# A nanobody on the helical face of an archaeal Pcc1-like subunit

The surface this nanobody covers is mostly helix, with greasy side chains beside acidic and polar ones. It belongs to the Pcc1-like subunit of an archaeal KEOPS complex.

Target sequence: MAGALEANSTIELTFRNFETARIVHDSLKPEELLPKGTRVEVKINLRKNNLSLDINAKDTAALRATINSFLRWVAVARDMTKV

Starting nanobody: QVQLVESGGGLVQAGDSLRLSCAASGRTFSNYLMGWFRQALGKEREFVAVIIWSTGSTYYTDSVKGRFTISRDNAKNTVYLQMNSLKPEDTAVYYCARAEFGRPLGQPGAGGEIYWGQGTQVTVSS

Predicted complex (target, then binder):
């Protein structure tokens, strides 16, 4: 796992209110428990209305794919809560 | 791919109760959101309630808290909205919605979609 090339990123997202942030967090949190052998590791933390995604991937392609997937999922979950 | 069928709408008087049902058919994942939205005539569609399927956690818009309860039946792949103490302001078409997160994380092309039902009319007269 630990190799010559690793890619990581931290993404912080701020939501308008605590309820939206909580819903998005709770929707995505199960994905933190990815099966062994996946090319990525993700930590999802919530503080008030700020969601933090810490992504560690084996290479930049895996990192990019994971960022895109999570941001898409964030958008979908947020849209389910819009008024 | 996923079909949502709402039922349970109708005409009632203020103070009455109704229970809406939304049955989902098709592919299922263990992590998705289901919920209810409503659209009154001439207004934008608004969020009412949502349940996170995997955990059972529930969330409500302020105007329905204490009166509406969202629940689920895992065996029937169905979500319910129990609406108590109905008010004329609750009159709307109620839509069921389901957000699925698609492919497993870390794979190319992973993403979610929101599926909508056709809606069921709820009319509350004074």
């Amino acid at each position: 796992m630990a190799g010559a090339l690793e890619a990581n990123s931290t993404i912080e997202l701020t939501f308008r209110n605590f309820e939206t942030a909580r819903i998005v967090h709770d929707s995505l949190k199960p994905e933190e428990l990815l099966p062994k052998g996946t090319r990525v590791e993700v930590k999802i933390n919530l503080r008030k209305n700020n969601l933090s995604l810490d992504i560690n991937a084996k290479d930049t392609a895996a990192l990019r794919a994971t960022i895109n997937s999570f941001l898409r999922w964030v958008a979908v979950a947020r849209d389910m809560t819009k008024v | 791919q996923v079909q949502l069928v709402e039922s349970g709408g109708g005409l009632v008087q203020a103070g009455d109760s109704l229970r809406l049902s939304c049955a989902a058919s098709g592919r299922t994942f263990s992590n998705y959101l289901m919920g209810w939205f409503r659209q009154a005539l001439g207004k934008e569609r608004e969020f009412v309630a949502v349940i996170i399927w995997s955990t059972g956690s529930t969330y409500y818009t302020d105007s329905v808290k204490g009166r509406f309860t969202i629940s689920r039946d895992n065996a029937k792949n169905t979500v319910y909205l129990q609406m108590n103490s109905l008010k004329p302001e609750d009159t709307a078409v109620y839509y069921c919605a389901r957000a699925e997160f698609g492919r497993p994380l870390g794979q190319p092309g992973a993403g979610g979609e929101i599926y909508w039902g056709q809606g069921t009319q709820v009319t509350v007269s004074s």

Numbering runs sequentially along each chain and follows no antibody scheme. At the start, the CDR1 and CDR2 loops meet the target helix carrying I23, D26 and S27, while CDR3 and the framework cover the one carrying W73, V76 and M80.

Structures and outcomes are computed, not measured: each effect reflects how a predicted interface is rated. Every mutant is compared with the best design so far, the parent sequence, and its replacements are kept only if it ranks higher.

## CDR1 and CDR3 over the helices

Q: Binder L33 rests against target S27, A77 and M80, and binder R98 grazes M80. What follows from L to Y at position 33 and R to G at position 98?

A: The mutant ranks far lower, and the model cannot place it reliably. Tyrosine may crowd a snug site, or glycine may loosen the base of CDR3.

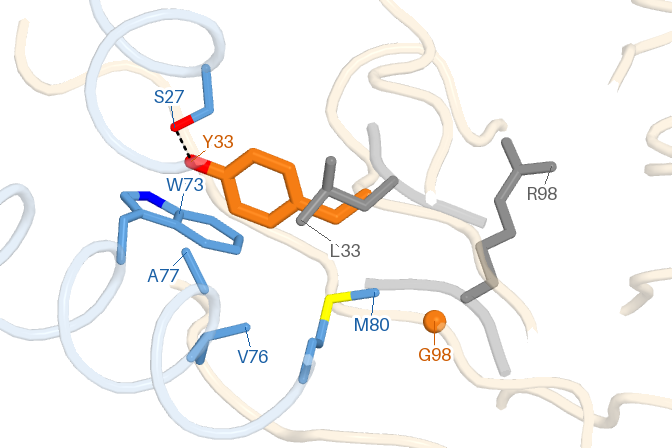
L to Y at position 33 and R to G at position 98 near target S27, W73 and M80, with old side chains gray, new ones orange and target residues blue. In every panel, a dashed line is a polar contact in that particular model; only those that persist from model to model count as bonds in the text.

Q: Binder M34 skims target M80, and binder F101 lies on target W73. What about M to D at position 34 with F to L at position 101?

A: The modelled interface improves greatly, making this the parent sequence. Binder L101 touches target S27, L28 and W73, binder V50 gains target I23, and binder D34 stays marginal. The extra packing may help, but neither replacement can take sole credit.

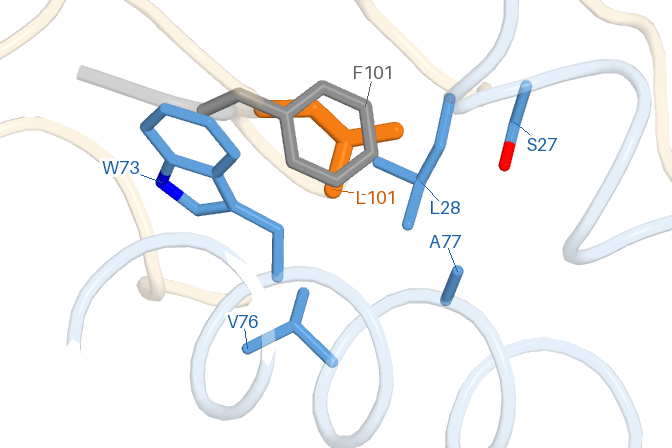
F to L at position 101, with target S27, L28 and W73.

## CDR2 and the middle of CDR3

Q: Binder I52 contacts target D26 and S27, while binder G109 has no lasting contact. How do I to T at position 52 and G to P at position 109 fare?

A: The modelled interaction gets stronger, and both carry forward. Binder T52 meets target I23 and S27, and binder S54 and S57 gain hydrogen bonds to target D26 as binder Y59 loses its own. A smaller, more polar residue may let CDR2 settle around the aspartate. Proline stays off the target but could stiffen CDR3.

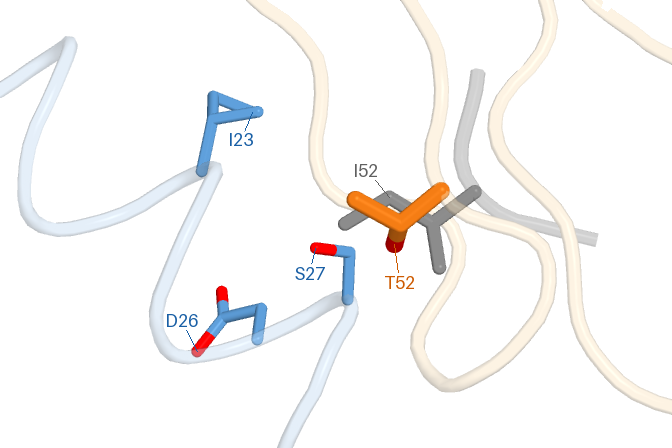
I to T at position 52, with target I23, D26 and S27.

Q: Binder G102 brushes target E31 and W73, and binder R103 holds no steady contact. What comes of G to Y at position 102 and R to N at position 103?

A: The pair is computed to be highly unfavorable. The tyrosine does lie against target W73, but the asparagine finds no partner and binder T52 leaves target S27. The loop may need glycine's freedom to bend here.

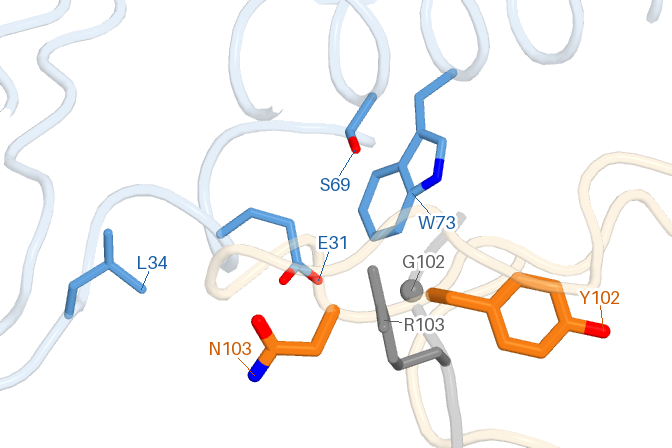
G to Y at position 102 and R to N at position 103, with target E31, S69 and W73.

Q: Binder V50 touches target I23 and M80, and binder S57 hydrogen-bonds to target D26. What happens with V to S at position 50 and S to N at position 57?

A: The modelled interaction gets weaker. Asparagine keeps the bond to target D26, but serine only grazes I23 and gives up M80. A polar group probably serves this greasy patch poorly.

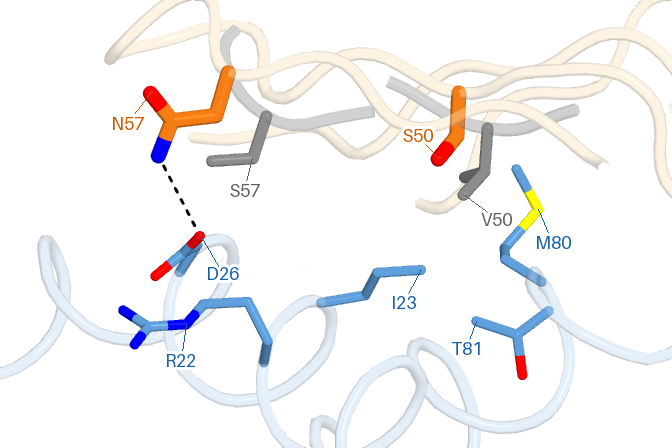
V to S at position 50 and S to N at position 57, with target I23, D26 and M80.

## CDR3 around target W73

Q: Binder L101 sits against target S27, L28 and W73, while binder R103 remains unengaged. Where do L to F at position 101 and R to G at position 103 lead?

A: This mutant ranks higher and becomes the parent sequence. The restored phenylalanine spans target S27, W73, V76 and A77, and the glycine brushes W73. Binder L105 regains target W73, and binder T55 bonds to target D26. The ring may fill the space between the helices better, perhaps aided by a more flexible loop.

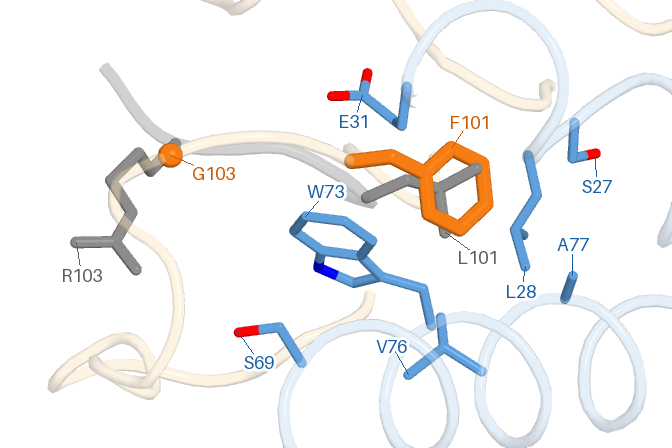
L to F at position 101 and R to G at position 103, with target S27, W73, V76 and A77.

Q: Binder F101 now bridges both target helices, and binder G102 skims target E31 and W73. What about F to V at position 101 with G to M at position 102?

A: The modelled interface deteriorates. Valine keeps only target W73, methionine makes no stable contact, and binder G106 loses a backbone bond to target A65. Valine is probably too short to bridge the helices.

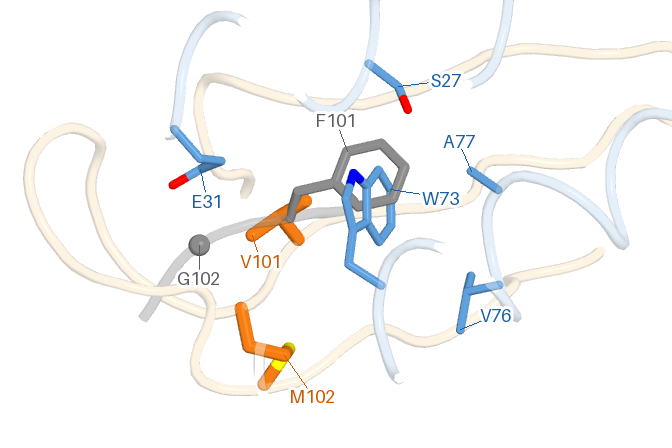
F to V at position 101 and G to M at position 102, with target S27, W73, V76 and A77.

Q: Binder G35 lies at the edge of target M80, and binder F101 covers target S27, W73, V76 and A77. How do G to I at position 35 and F to T at position 101 fare?

A: The mutant ranks much lower, with no trustworthy pose. Threonine removes a broad hydrophobic surface, while isoleucine may not fit where glycine sits.

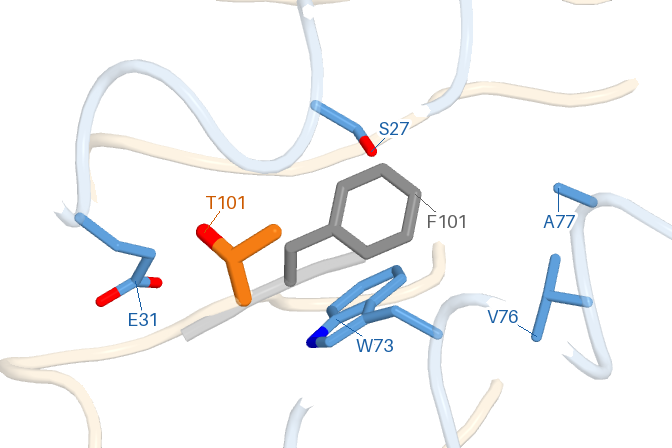
F to T at position 101, with target S27, W73, V76 and A77.

## The polar contacts of CDR2 and CDR3

Q: Binder S57 hydrogen-bonds to target R22 and D26, and the backbone of binder G106 bonds to target A65 and S69. What do S to N at position 57 and G to A at position 106 do?

A: The modelled interaction gets much weaker. Asparagine keeps the bond to target D26 but merely touches R22, and alanine holds no steady contact. Even a methyl group may prevent the close backbone approach that glycine allows.

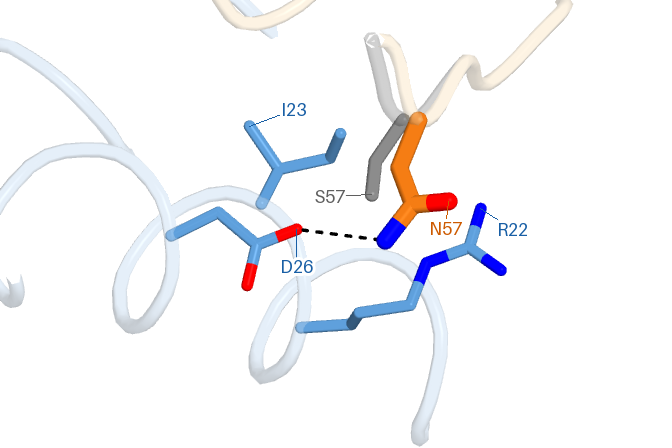
S to N at position 57, with target R22, I23 and D26.

Q: Binder S57 bonds to target R22 and D26, while binder A110 has no regular partner. What of S to T at position 57 and A to G at position 110?

A: The ranking is essentially unchanged, so the parent sequence stays. Threonine rests on target R22, I23 and D26 and still bonds to D26, while the glycine backbone bonds to target W73. Packing lost at binder T52 and T55 may offset these gains.

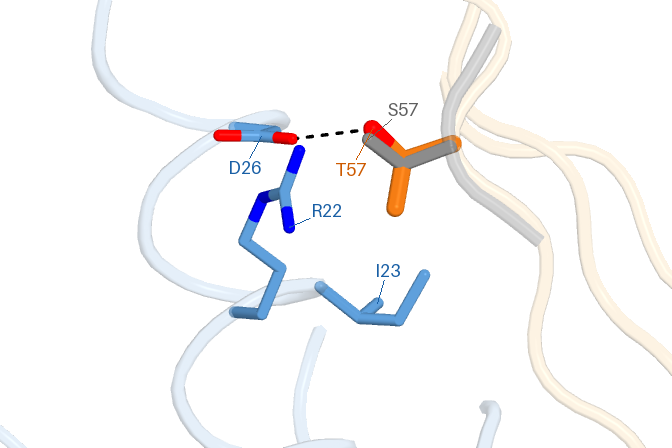
S to T at position 57, with target R22, I23 and D26.

Q: Binder S54 bonds to the backbone of target D26 and touches P30, and binder P104 grazes target S69. What follows from S to N at position 54 and P to L at position 104?

A: The combination is computed to be unfavorable. Leucine reaches target T66 and W73, but asparagine keeps only P30, and binder T55 also lets go of target D26. The added packing apparently cannot repay the lost hydrogen bonds.

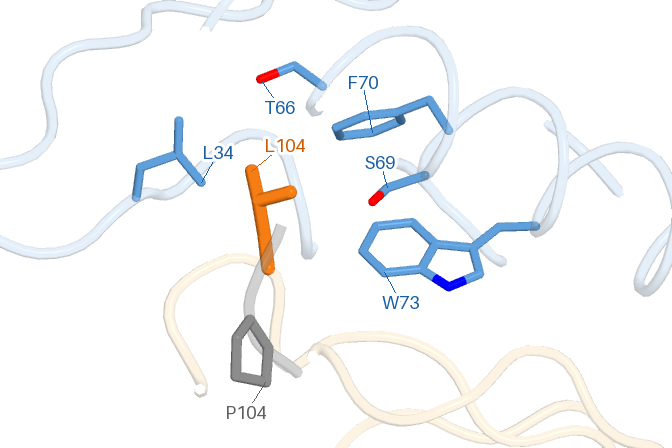
P to L at position 104, with target T66, S69 and W73.

## CDR3 and the CDR1 rim

Q: Binder F101 lies across target S27, W73, V76 and A77, and binder P109 brushes target R72. What happens with F to A at position 101 and P to E at position 109?

A: The modelled interface deteriorates sharply. Alanine retains only target W73, and glutamate forms no salt bridge with R72. As with valine, a short side chain probably leaves the gap underfilled, though losing proline may contribute.

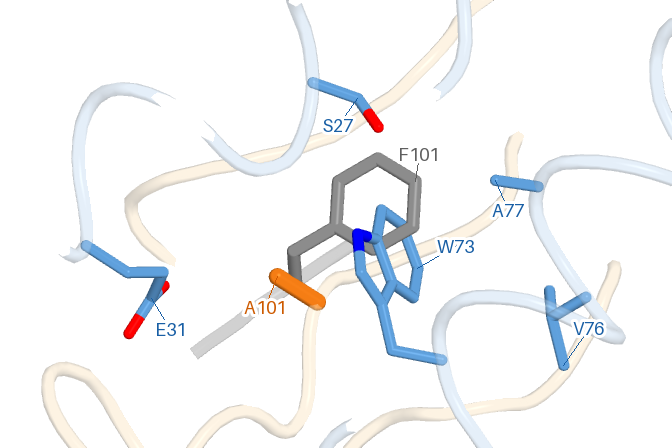
F to A at position 101, with target S27, W73, V76 and A77.

Q: Binder N31 touches target P30 and hydrogen-bonds to E31 and the S27 backbone, while binder G106 holds target A65 and S69. How about N to R at position 31 with G to Y at position 106?

A: This mutant ranks far below the parent sequence. Arginine forms a salt bridge with target E31 but abandons S27 and P30. Tyrosine lands on target L34, P35 and T38 without the backbone bonds, suggesting a displaced loop.

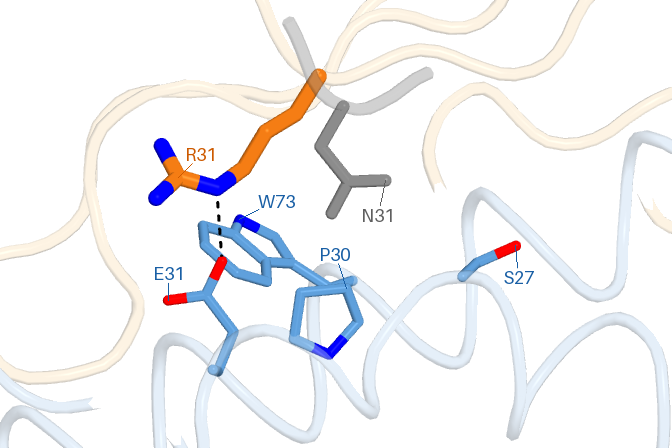
N to R at position 31, with target S27, P30 and E31.

Q: From those same starting contacts, what if N to R at position 31 comes with G to E at position 106?

A: Again the modelled interaction gets much weaker. The salt bridge to target E31 returns, while the new glutamate finds no partner. Both mutants also lose the glycine, so arginine's own effect remains unknown.

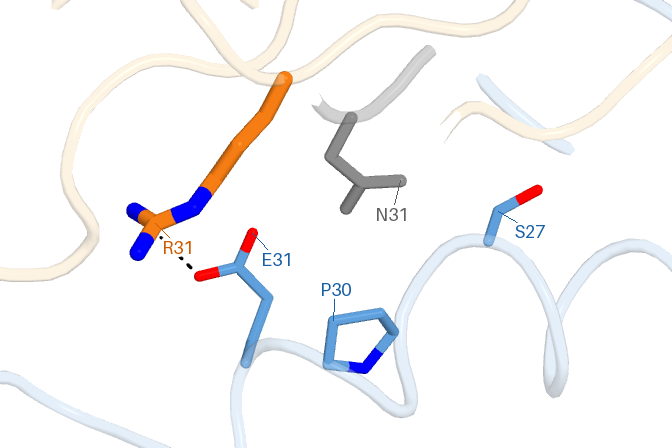
N to R at position 31, here accompanying G to E at position 106, with target S27, P30 and E31.

Q: Binder G102 skims target E31 and W73, and binder G106 bonds to target A65 and S69. What do G to W at position 102 and G to L at position 106 bring?

A: They are computed to be strongly unfavorable. Tryptophan only grazes target W73, and leucine shifts to target T38. The backbone bonds vanish with every replacement at 106, which suggests the site has no room for a side chain.

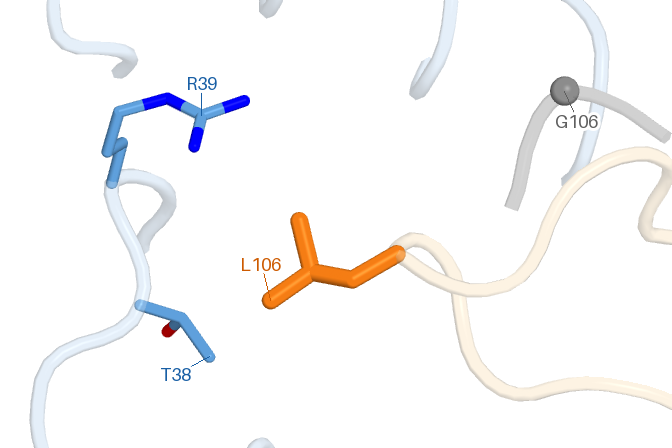
G to L at position 106, with the old binder overlaid on the new pose beside target T38 and R39.

## Around target D26 and the CDR3 tip

Q: Binder T52 contacts target I23 and D26, and binder Q107 lightly touches target S69 and R72. Where do T to I at position 52 and Q to L at position 107 lead?

A: The ranking falls a long way. Isoleucine keeps only target D26, binder S54 loses its bond to that residue's backbone, and leucine stays peripheral. This fits the earlier hint that CDR2 seats better with threonine.

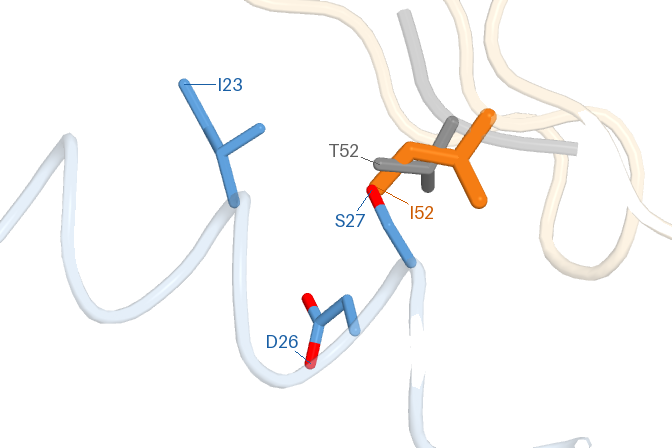
T to I at position 52, with target I23, D26 and S27.

Q: Binder T55 and S57 both hydrogen-bond to target D26, and the serine also to R22. What about T to G at position 55 with S to T at position 57?

A: The modelled interface deteriorates greatly. Glycine loses contact, and binder S54 releases target D26 and P30. Threonine at 57 makes the same contacts as in the earlier neutral mutant, so losing binder T55 is the likelier cause.

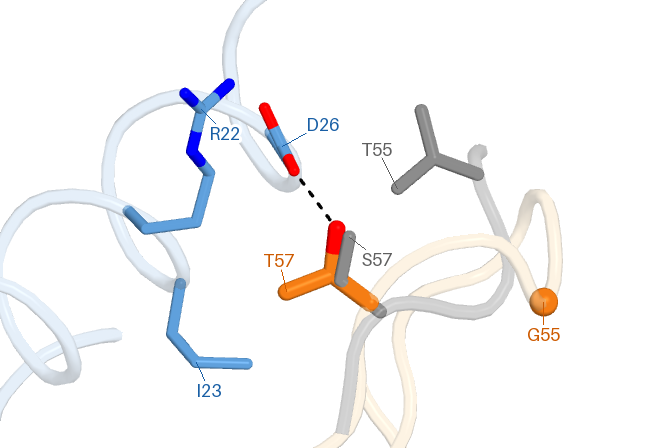
T to G at position 55 and S to T at position 57, with target R22, I23 and D26.

Q: Binder T52 rests on target I23 and D26, and binder L105 on target T66, F70 and W73. How do T to V at position 52 and L to E at position 105 fare?

A: The mutant ranks far lower. Valine keeps only target D26, and binder S54 and T55 lose their bonds to it. Glutamate leaves the aromatic patch and just brushes target K36. Both the missing hydroxyl and a charge on a greasy surface could be responsible.

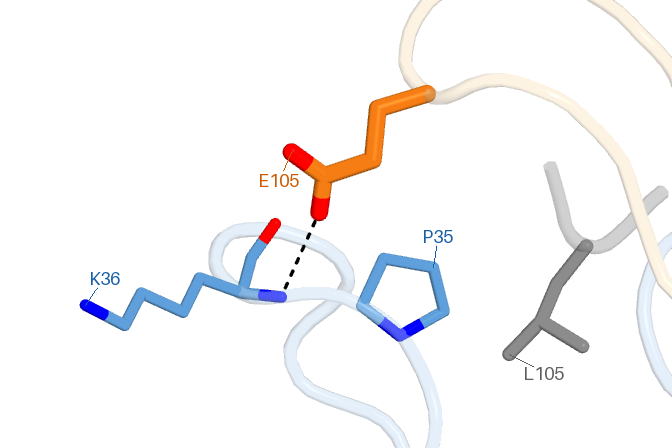
L to E at position 105, with the old binder overlaid on the new pose beside target P35 and K36.

## The whole interface

The best design ranks far above the start and has a confidently predicted interface. It carries M to D at position 34, I to T at position 52, R to G at position 103 and G to P at position 109, with phenylalanine restored at 101.

Final nanobody: QVQLVESGGGLVQAGDSLRLSCAASGRTFSNYLDGWFRQALGKEREFVAVITWSTGSTYYTDSVKGRFTISRDNAKNTVYLQMNSLKPEDTAVYYCARAEFGGPLGQPPAGGEIYWGQGTQVTVSS

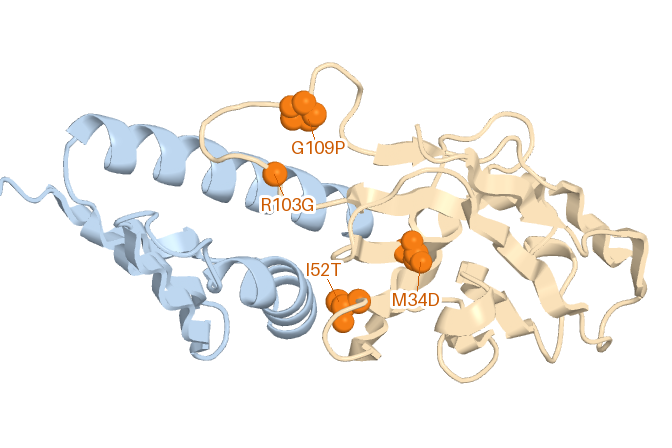
The final complex, with the target pale blue, the binder pale orange and side chains that differ from the start as orange spheres.

Because replacements come in pairs, single-position preferences are inferences. The predictions favor hydrophobic cover for target I23, W73, V76 and M80, supplied by binder L33, V50, F101 and I114, with binder L105 on target F70 and W73. Position 101 appears to need a large nonpolar side chain. Around target D26, they favor small hydroxyl-bearing residues at binder positions 52, 54, 55 and 57. Glycine at binder position 106 lets the backbone bond to target A65 and S69, and binder N31 supplies hydrogen bonds at the rim.

The predictions argue against shrinking binder F101, adding bulk at binder G102, placing any tested side chain at binder G106, or putting polar groups on the greasy patches. A new salt bridge or extra packing is not expected to make up for losing the existing hydrogen bonds.